User: The target is a thioredoxin family protein from Neolewinella, possibly a single domain of it: MSHLSEHKSLSDSSLNLWLNQSDQQLVLVVFKADWAGGVAILKGFIDKILIEMPGVQVYWVDVESNKDLSLSFGINQIPSIIMLRDHEVVDHINGILPRRKLSARMARHL

The starting nanobody, numbered sequentially like the target, is: QVQLVESGGGLVQPGRSLRLSCAASGYPVHLFFMAWYRQAPGKQRELVASITALGSTNYADSVKGRFTISRDNGKNTVYLQMNSLKPEDTAVYYCNVGLGSYWGQGTQVTVSS

Folding the sequences together gives this model.
Amino acid sequence: MSHLSEHKSLSDSSLNLWLNQSDQQLVLVVFKADWAGGVAILKGFIDKILIEMPGVQVYWVDVESNKDLSLSFGINQIPSIIMLRDHEVVDHINGILPRRKLSARMARHL
Amino acid sequence: QVQLVESGGGLVQPGRSLRLSCAASGYPVHLFFMAWYRQAPGKQRELVASITALGSTNYADSVKGRFTISRDNGKNTVYLQMNSLKPEDTAVYYCNVGLGSYWGQGTQVTVSS
Repeated sequence: MSHLSEHKSLSDSSLNLWLNQSDQQLVLVVFKADWAGGVAILKGFIDKILIEMPGVQVYWVDVESNKDLSLSFGINQIPSIIMLRDHEVVDHINGILPRRKLSARMARHL
Repeated sequence: QVQLVESGGGLVQPGRSLRLSCAASGYPVHLFFMAWYRQAPGKQRELVASITALGSTNYADSVKGRFTISRDNGKNTVYLQMNSLKPEDTAVYYCNVGLGSYWGQGTQVTVSS
């Protein structure tokens, strides 16, 4: 099987879904991997924030299963968060911010 | 699917300028990490310049102060402005999406008297 004949498409229906939703609400795309520590902590922070900020959509993306998409966004640290609003990347967070700082960053783009 | 088409290469004298263009189809270029690479004959491909979705740029030391990466979201195009060209800039220049995921076909730049 030729690797060159199986190029991964960036027109993935998930990305189109996220962009379309971002017209109506803030979308977080959170990049994770089994080998990266801190994912459970970040999930706990996000779960608590969403209680107070229910109009946010969150998608968890495993980088090992989504290498081309992760690389296209320039993800080189795990976990990382891409925030989408109005078809734009409006923020990119490498690693884990304290919950209150993460909440403040999210609130800027509601 | 993403397609990238480079243009703007050519033969120029040392000290002159060229502007390379990378026209993309598919997703908007402003969402992604975009880069220019170059490859001279017999050498490995090397990073020249990059730009993030948020607009942060980075340059190889050999081109700092001479080259500028930019993008025009309305034209879905990334540019490389190359000033004060030197013979050692002779290479095929490639546009790239995300840390190596998608490549254009390349455009030749030759700097020679």

All structures and binding outcomes here are computed predictions, with no affinity measurements behind them.

What does F32I+G98N do to the nanobody?

Reply: It is predicted to weaken binding sharply, so the starting design stays. Originally, binder F32 in CDR1 rests against target L15, S72 and F73, while G98 in CDR3 just grazes target L71 and S72. The variant cannot be placed reliably on the target. Losing the aromatic ring or crowding the glycine's position could each be responsible.

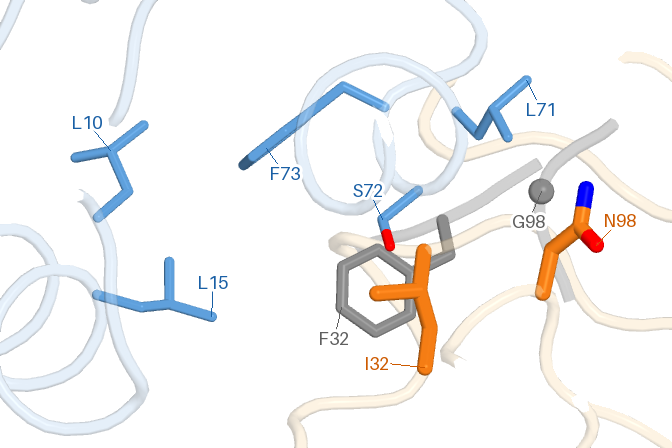
F32I+G98N near target L15, L71, S72 and F73, with old side chains gray, new ones orange and target residues blue. Only one of the repeated predictions is pictured each time, with dashes for its possible hydrogen bonds; a bond that most other predictions lack is treated as absent in the text.

User: What about S101V in CDR3?

Reply: The modelled interface improves greatly, making this the best design so far. Serine only brushes target D68, L71 and S72, whereas valine settles against D68 and L71. Its branched, nonpolar side chain probably covers this helical surface better, especially the leucine.

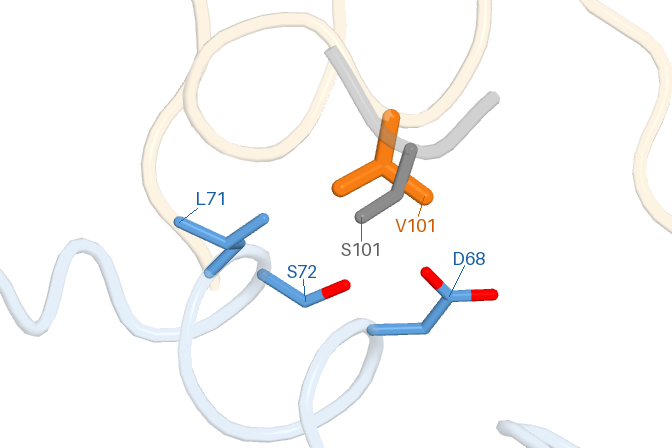
S101V beside target D68, L71 and S72.

User: With V101 in place, what happens with G98S?

Reply: Predicted affinity is much lower, and G98 stays. Serine makes fuller contact with target L71 and hydrogen-bonds to S72, and binder F32 picks up target L10 and L69. However, binder V101 loses its hold on D68 and L71. Even a small side chain at 98 seems to displace CDR3, at a cost the new hydrogen bond does not repay.

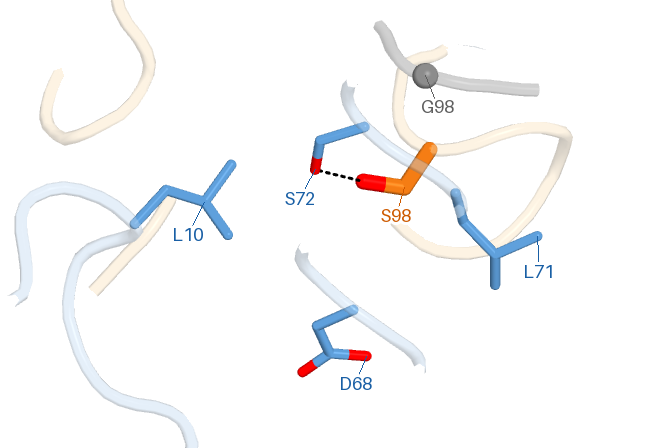
G98S with target L10, D68, L71 and S72.

User: How does F32N+Y102M fare?

Reply: The modelled interface deteriorates badly, and the pair is dropped. Binder F32 had been lying against target L15, S72 and F73, and Y102 in CDR3 against target L10. No dependable placement emerges once both rings are gone. Polar asparagine looks ill suited to a largely nonpolar patch, but its effect cannot be separated from the methionine's.

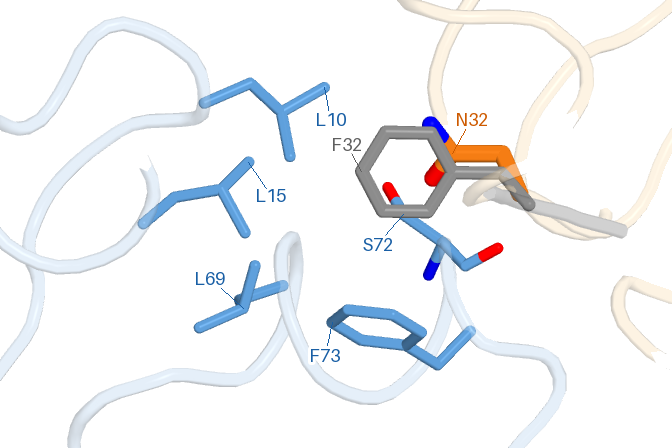
F32N, with the variant overlaid on the earlier pose, near target L10, L15, S72 and F73.

User: And L31K+L99Y?

Reply: This pair is predicted to weaken binding severely and is set aside. Binder L31 in CDR1 normally nestles against target L19, E88 and V89, and L99 in CDR3 against target L71 and G74. The variant's position is uncertain. Lysine brings a charge beside nonpolar residues, despite the nearby glutamate, and tyrosine may be too bulky.

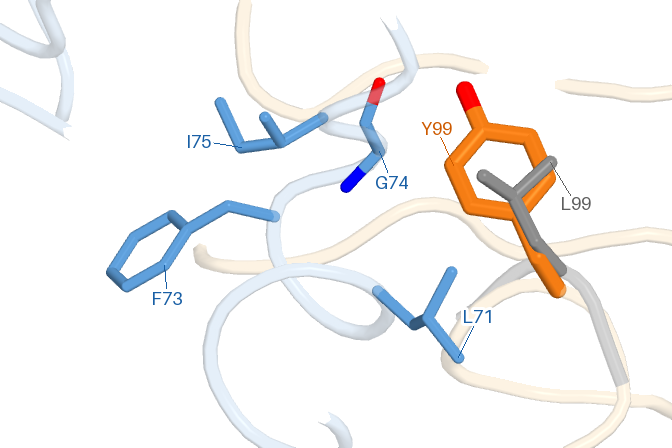
L99Y, with the variant overlaid on the earlier pose, near target L71, G74 and I75.

User: What comes of H30Y+V101N?

Reply: Predicted affinity falls steeply, so neither edit is kept. Binder H30 in CDR1 had hydrogen-bonded to the backbone of target H87, and V101 had covered target D68 and L71. There is no trustworthy arrangement to inspect afterward. Tyrosine may be unable to reproduce the histidine's bond, while asparagine makes 101 polar again.

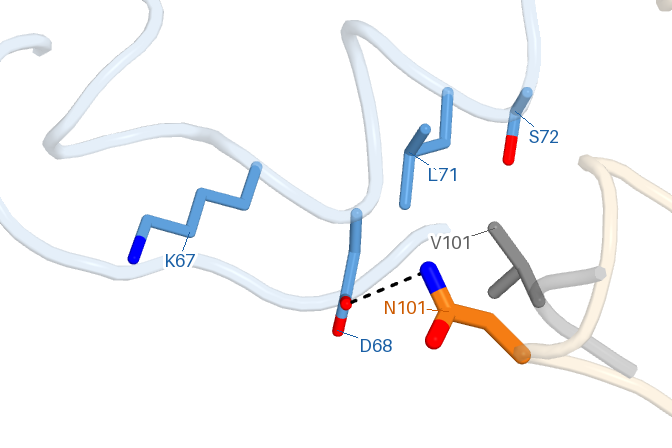
V101N beside target D68, L71 and S72.

User: What does L31F+G98S give?

Reply: It gives a far poorer modelled interface and is discarded. Binder L31's contacts with target L19, E88 and V89, and G98's light touch on L71 and S72, give way to an unreliable placement. G98S is already strongly unfavorable alone, so this says little about phenylalanine at 31.

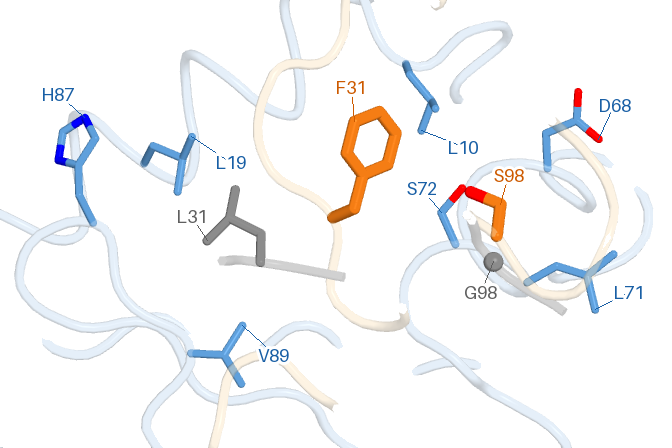
L31F+G98S, overlaid on the earlier pose, near target L19, L71, S72 and V89.

User: How about F33Q+V101D?

Reply: Predicted affinity is far lower, leaving the best design so far unchanged. In CDR1, Q33 keeps F33's backbone-to-backbone hydrogen bond with target S72 and its contact with G74, and binder P28 gains contact with target L19. At 101, however, valine's fit against target D68 and L71 is replaced by a negative charge close to D68. Repulsion is the likeliest explanation, though the edits are not separated.

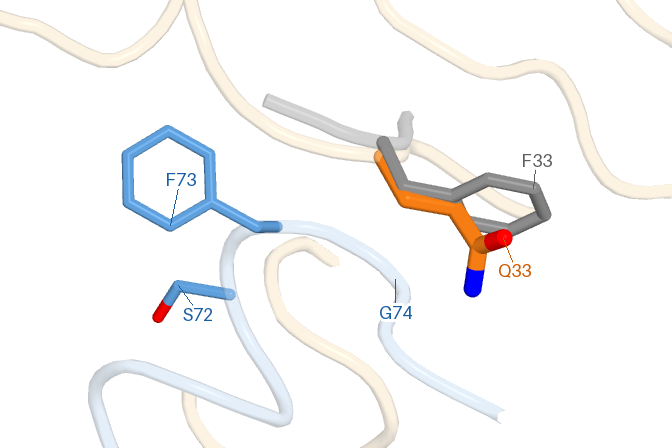
F33Q beside target S72, F73 and G74.

User: What is the effect of G98L?

Reply: It is predicted to weaken binding drastically, so glycine is retained. Where G98 skims target L71 and S72, leucine leaves the nanobody without a reliable placement. Since both a small polar and a larger nonpolar replacement fare poorly, the position probably lacks room or needs a backbone shape that glycine adopts easily.

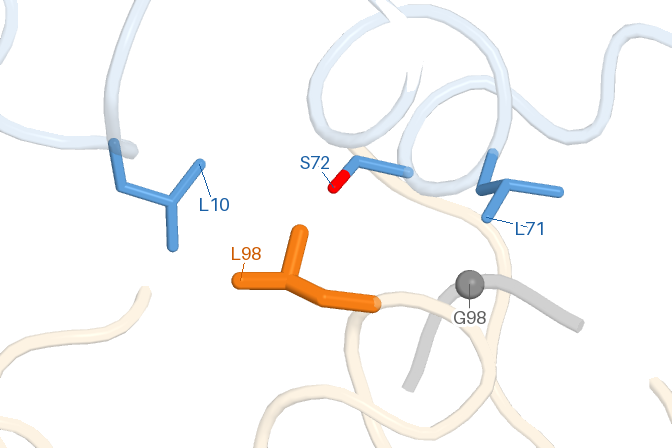
G98L near target L10, L71 and S72.

User: What happens with G26S+F33L, both in CDR1?

Reply: The modelled interface improves, and this variant becomes the best design so far. Neither glycine nor serine at 26 touches the target consistently. L33 preserves the backbone hydrogen bond to target S72 and the contact with G74, so neither requires an aromatic ring. These unchanged contacts do not explain the gain or show which edit supplies it.

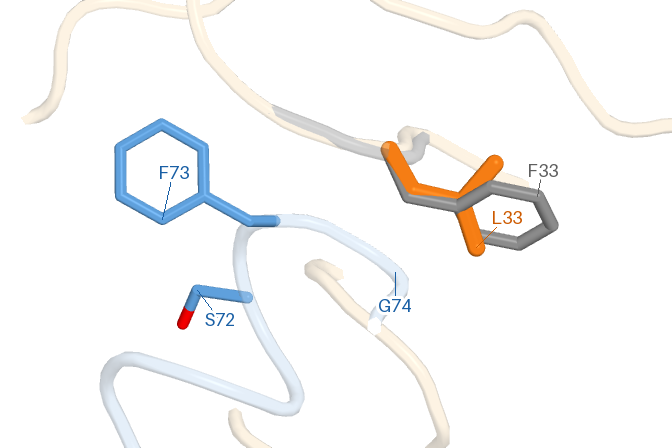
F33L beside target S72, F73 and G74.

User: Building on that, what about F32T+L99M?

Reply: Predicted affinity drops a long way, and both edits are left behind. Binder F32 lies against target S72 and F73, but threonine reaches only S72. M99 keeps leucine's contacts with target L71 and G74 yet lacks the backbone hydrogen bond that L99 now makes to L71. Binder L31 also loses target V89. The combined losses suggest a looser fit across CDR1 and CDR3.

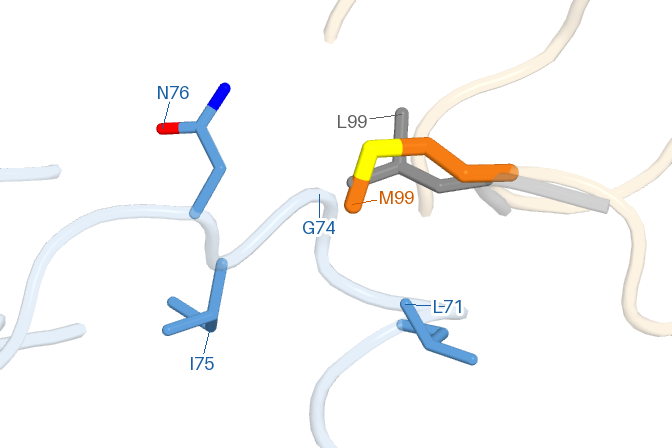
L99M near target L71, G74, I75 and N76.

User: And F32Y+A53V?

Reply: This pair is predicted to weaken binding and is not adopted. The nanobody sits differently: residue 32 leaves target S72 and F73 for L10 and L15, and hydrogen-bonds to N16. In CDR2, residue 53 leaves target V89 for S72 and F73, forming a backbone hydrogen bond with S72. The added hydroxyl or the bulkier valine may disfavor the earlier arrangement, and the new contacts apparently do not compensate.

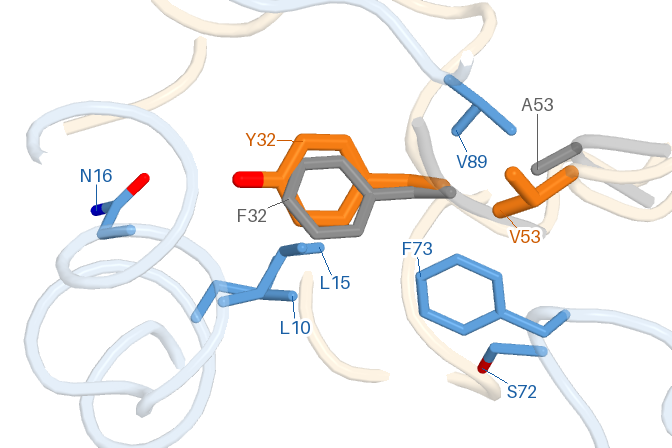
F32Y+A53V, with the old binder overlaid on the new pose, near target L15, N16, S72, F73 and V89.

User: How does G98T+L99N turn out?

Reply: The modelled interface deteriorates sharply, so the pair is rejected. The nanobody shifts, and T98 only grazes target L71, no longer reaching S72. N99 has no lasting contact, giving up leucine's fit against target L71 and G74 and its backbone bond to L71. Binder F32 gains target L10, but V101 loses D68 and L71, as with G98S. CDR3 seems to come away from the helix.

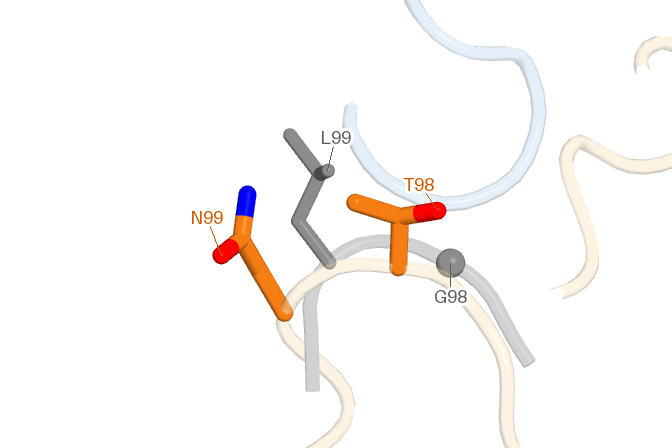
G98T+L99N, with the old binder overlaid on the new pose and no target residue close enough to draw.

User: What does Y27I+T52N do?

Reply: Predicted affinity is higher, and this is now the best design so far. In CDR1, Y27 by this stage only brushes target S72, and isoleucine makes no consistent contact. Residue 52 in CDR2 has none before or after, and binder L31 loses target V89. The contacts do not account for the gain, and neither edit can be credited alone.

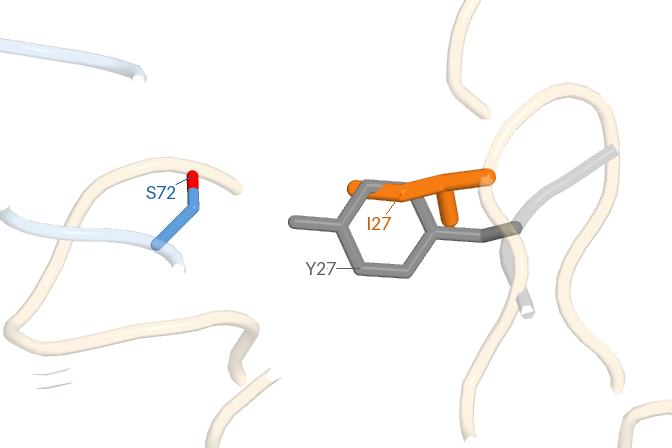
Y27I with target S72.

User: From there, what about I27Y+V97G?

Reply: A large loss of affinity is predicted, so I27 and V97 remain. Binder I27 has no regular target contact and V97 in CDR3 only skims target S72, yet the variant cannot be positioned with confidence. Earlier designs accommodate Y27, which points tentatively to V97G: removing that side chain may leave the loop less supported.

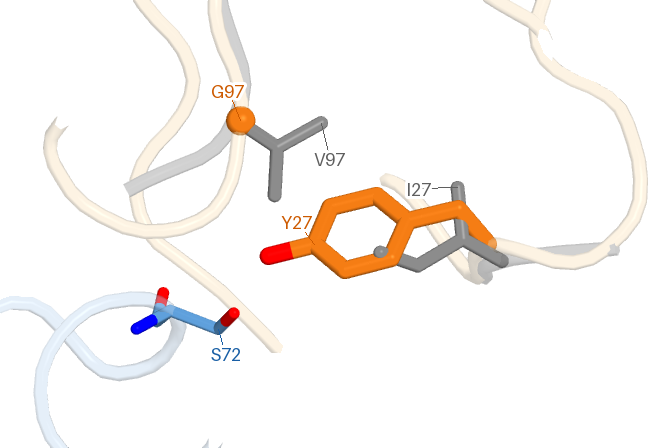
I27Y+V97G, overlaid on the earlier pose, with target S72.

User: How does S26N+L31Y do?

Reply: The modelled interface is much worse, and the variant is dropped. Binder S26 has no persistent contact, while L31 sits against target L19 and E88. The new placement is uncertain. Tyrosine may be too large for the leucine's spot, although an effect of N26 on CDR1's shape is also possible.

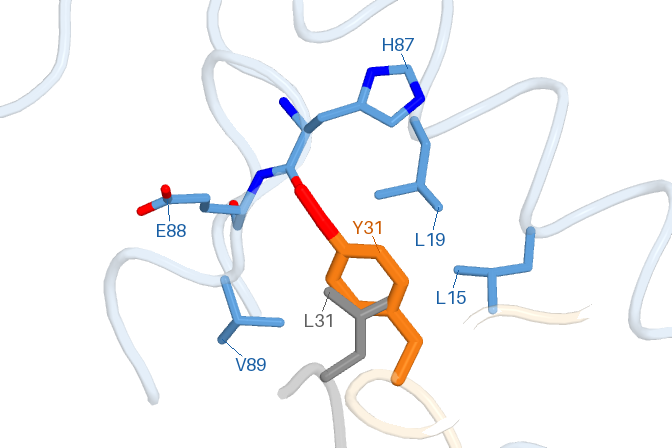
L31Y near target L19, H87, E88 and V89.

User: What about S26Q+V97T?

Reply: Together they are predicted to weaken binding greatly, and neither is carried forward. Binder S26 makes no sustained contact and V97 only lightly meets target S72, so direct contacts hardly explain why the variant has no reliable placement. Threonine resembles valine in shape but is more polar, which might unsettle CDR3. Glutamine could equally disturb CDR1.

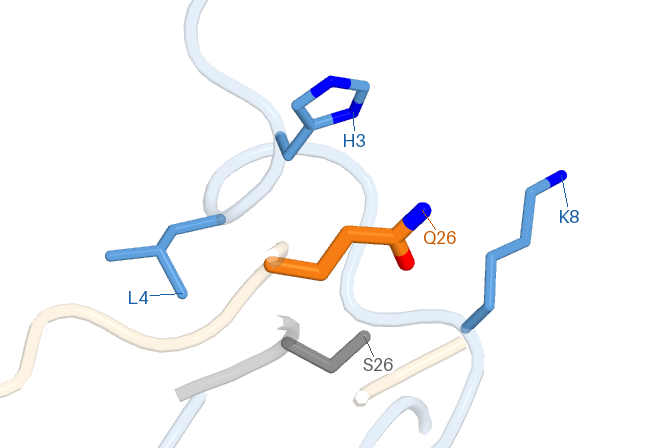
S26Q near target H3, L4 and K8.

User: What does N58D in CDR2 change?

Reply: Predicted affinity is essentially unchanged, and the best design so far stays. Neither asparagine nor aspartate touches the target consistently, which probably explains why the added charge matters little here.

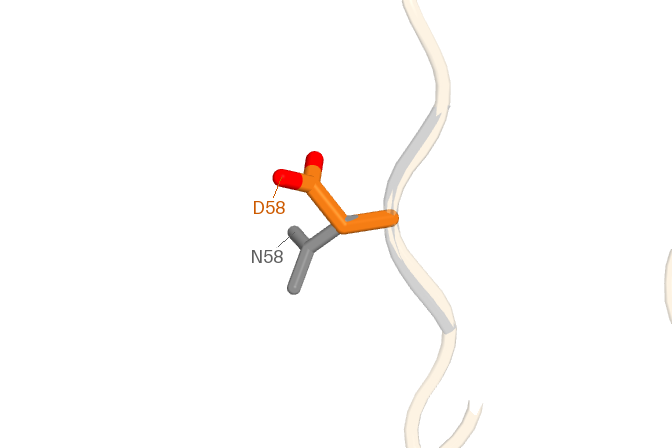
N58D, with no target residue close enough to draw.

User: Which design is best overall?

Reply: The one carrying G26S+Y27I+F33L+T52N+S101V has a confidently modelled interface and much higher predicted affinity than the start. Its sequence is: QVQLVESGGGLVQPGRSLRLSCAASSIPVHLFLMAWYRQAPGKQRELVASINALGSTNYADSVKGRFTISRDNGKNTVYLQMNSLKPEDTAVYYCNVGLGVYWGQGTQVTVSS

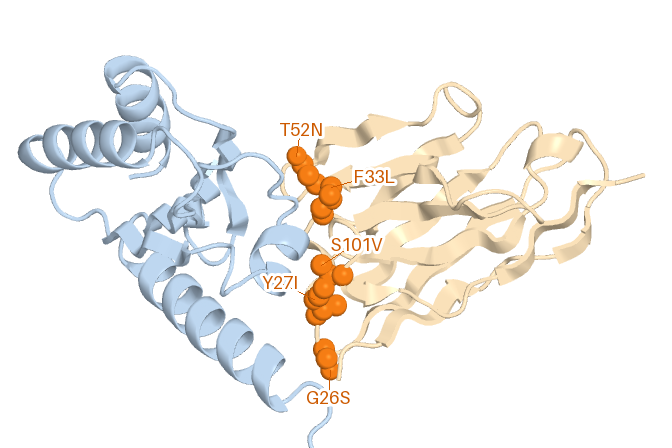
The final complex, with the target pale blue, the binder pale orange and side chains that differ from the start as orange spheres.

User: What does this target want from a binder?

Reply: The predictions favor nonpolar contacts supported by backbone hydrogen bonds. On the target's D68 to G74 stretch, binder V101 covers D68 and L71, and F32 lies against S72 and F73. Binder L33 and L99 both touch G74 while bonding, backbone to backbone, with S72 and L71 respectively. Around the target's strand, binder H30 bonds to the backbone of H87, L31 meets E88 and helical L19, A53 meets V89, and L54 spans V89 to H92.

The clearest preferences, shown by single edits, are valine over serine at binder position 101 and glycine at 98. Paired edits suggest, less firmly, keeping phenylalanine at 32, leucine at 31 and 99, histidine at 30, alanine at 53 and valine at 97, while leucine serves at 33. The predictions argue against a side chain at 98, a negative charge beside target D68, and polar replacements at the nonpolar contacts, and they do not favor a new hydrogen bond that comes at the cost of the existing fit.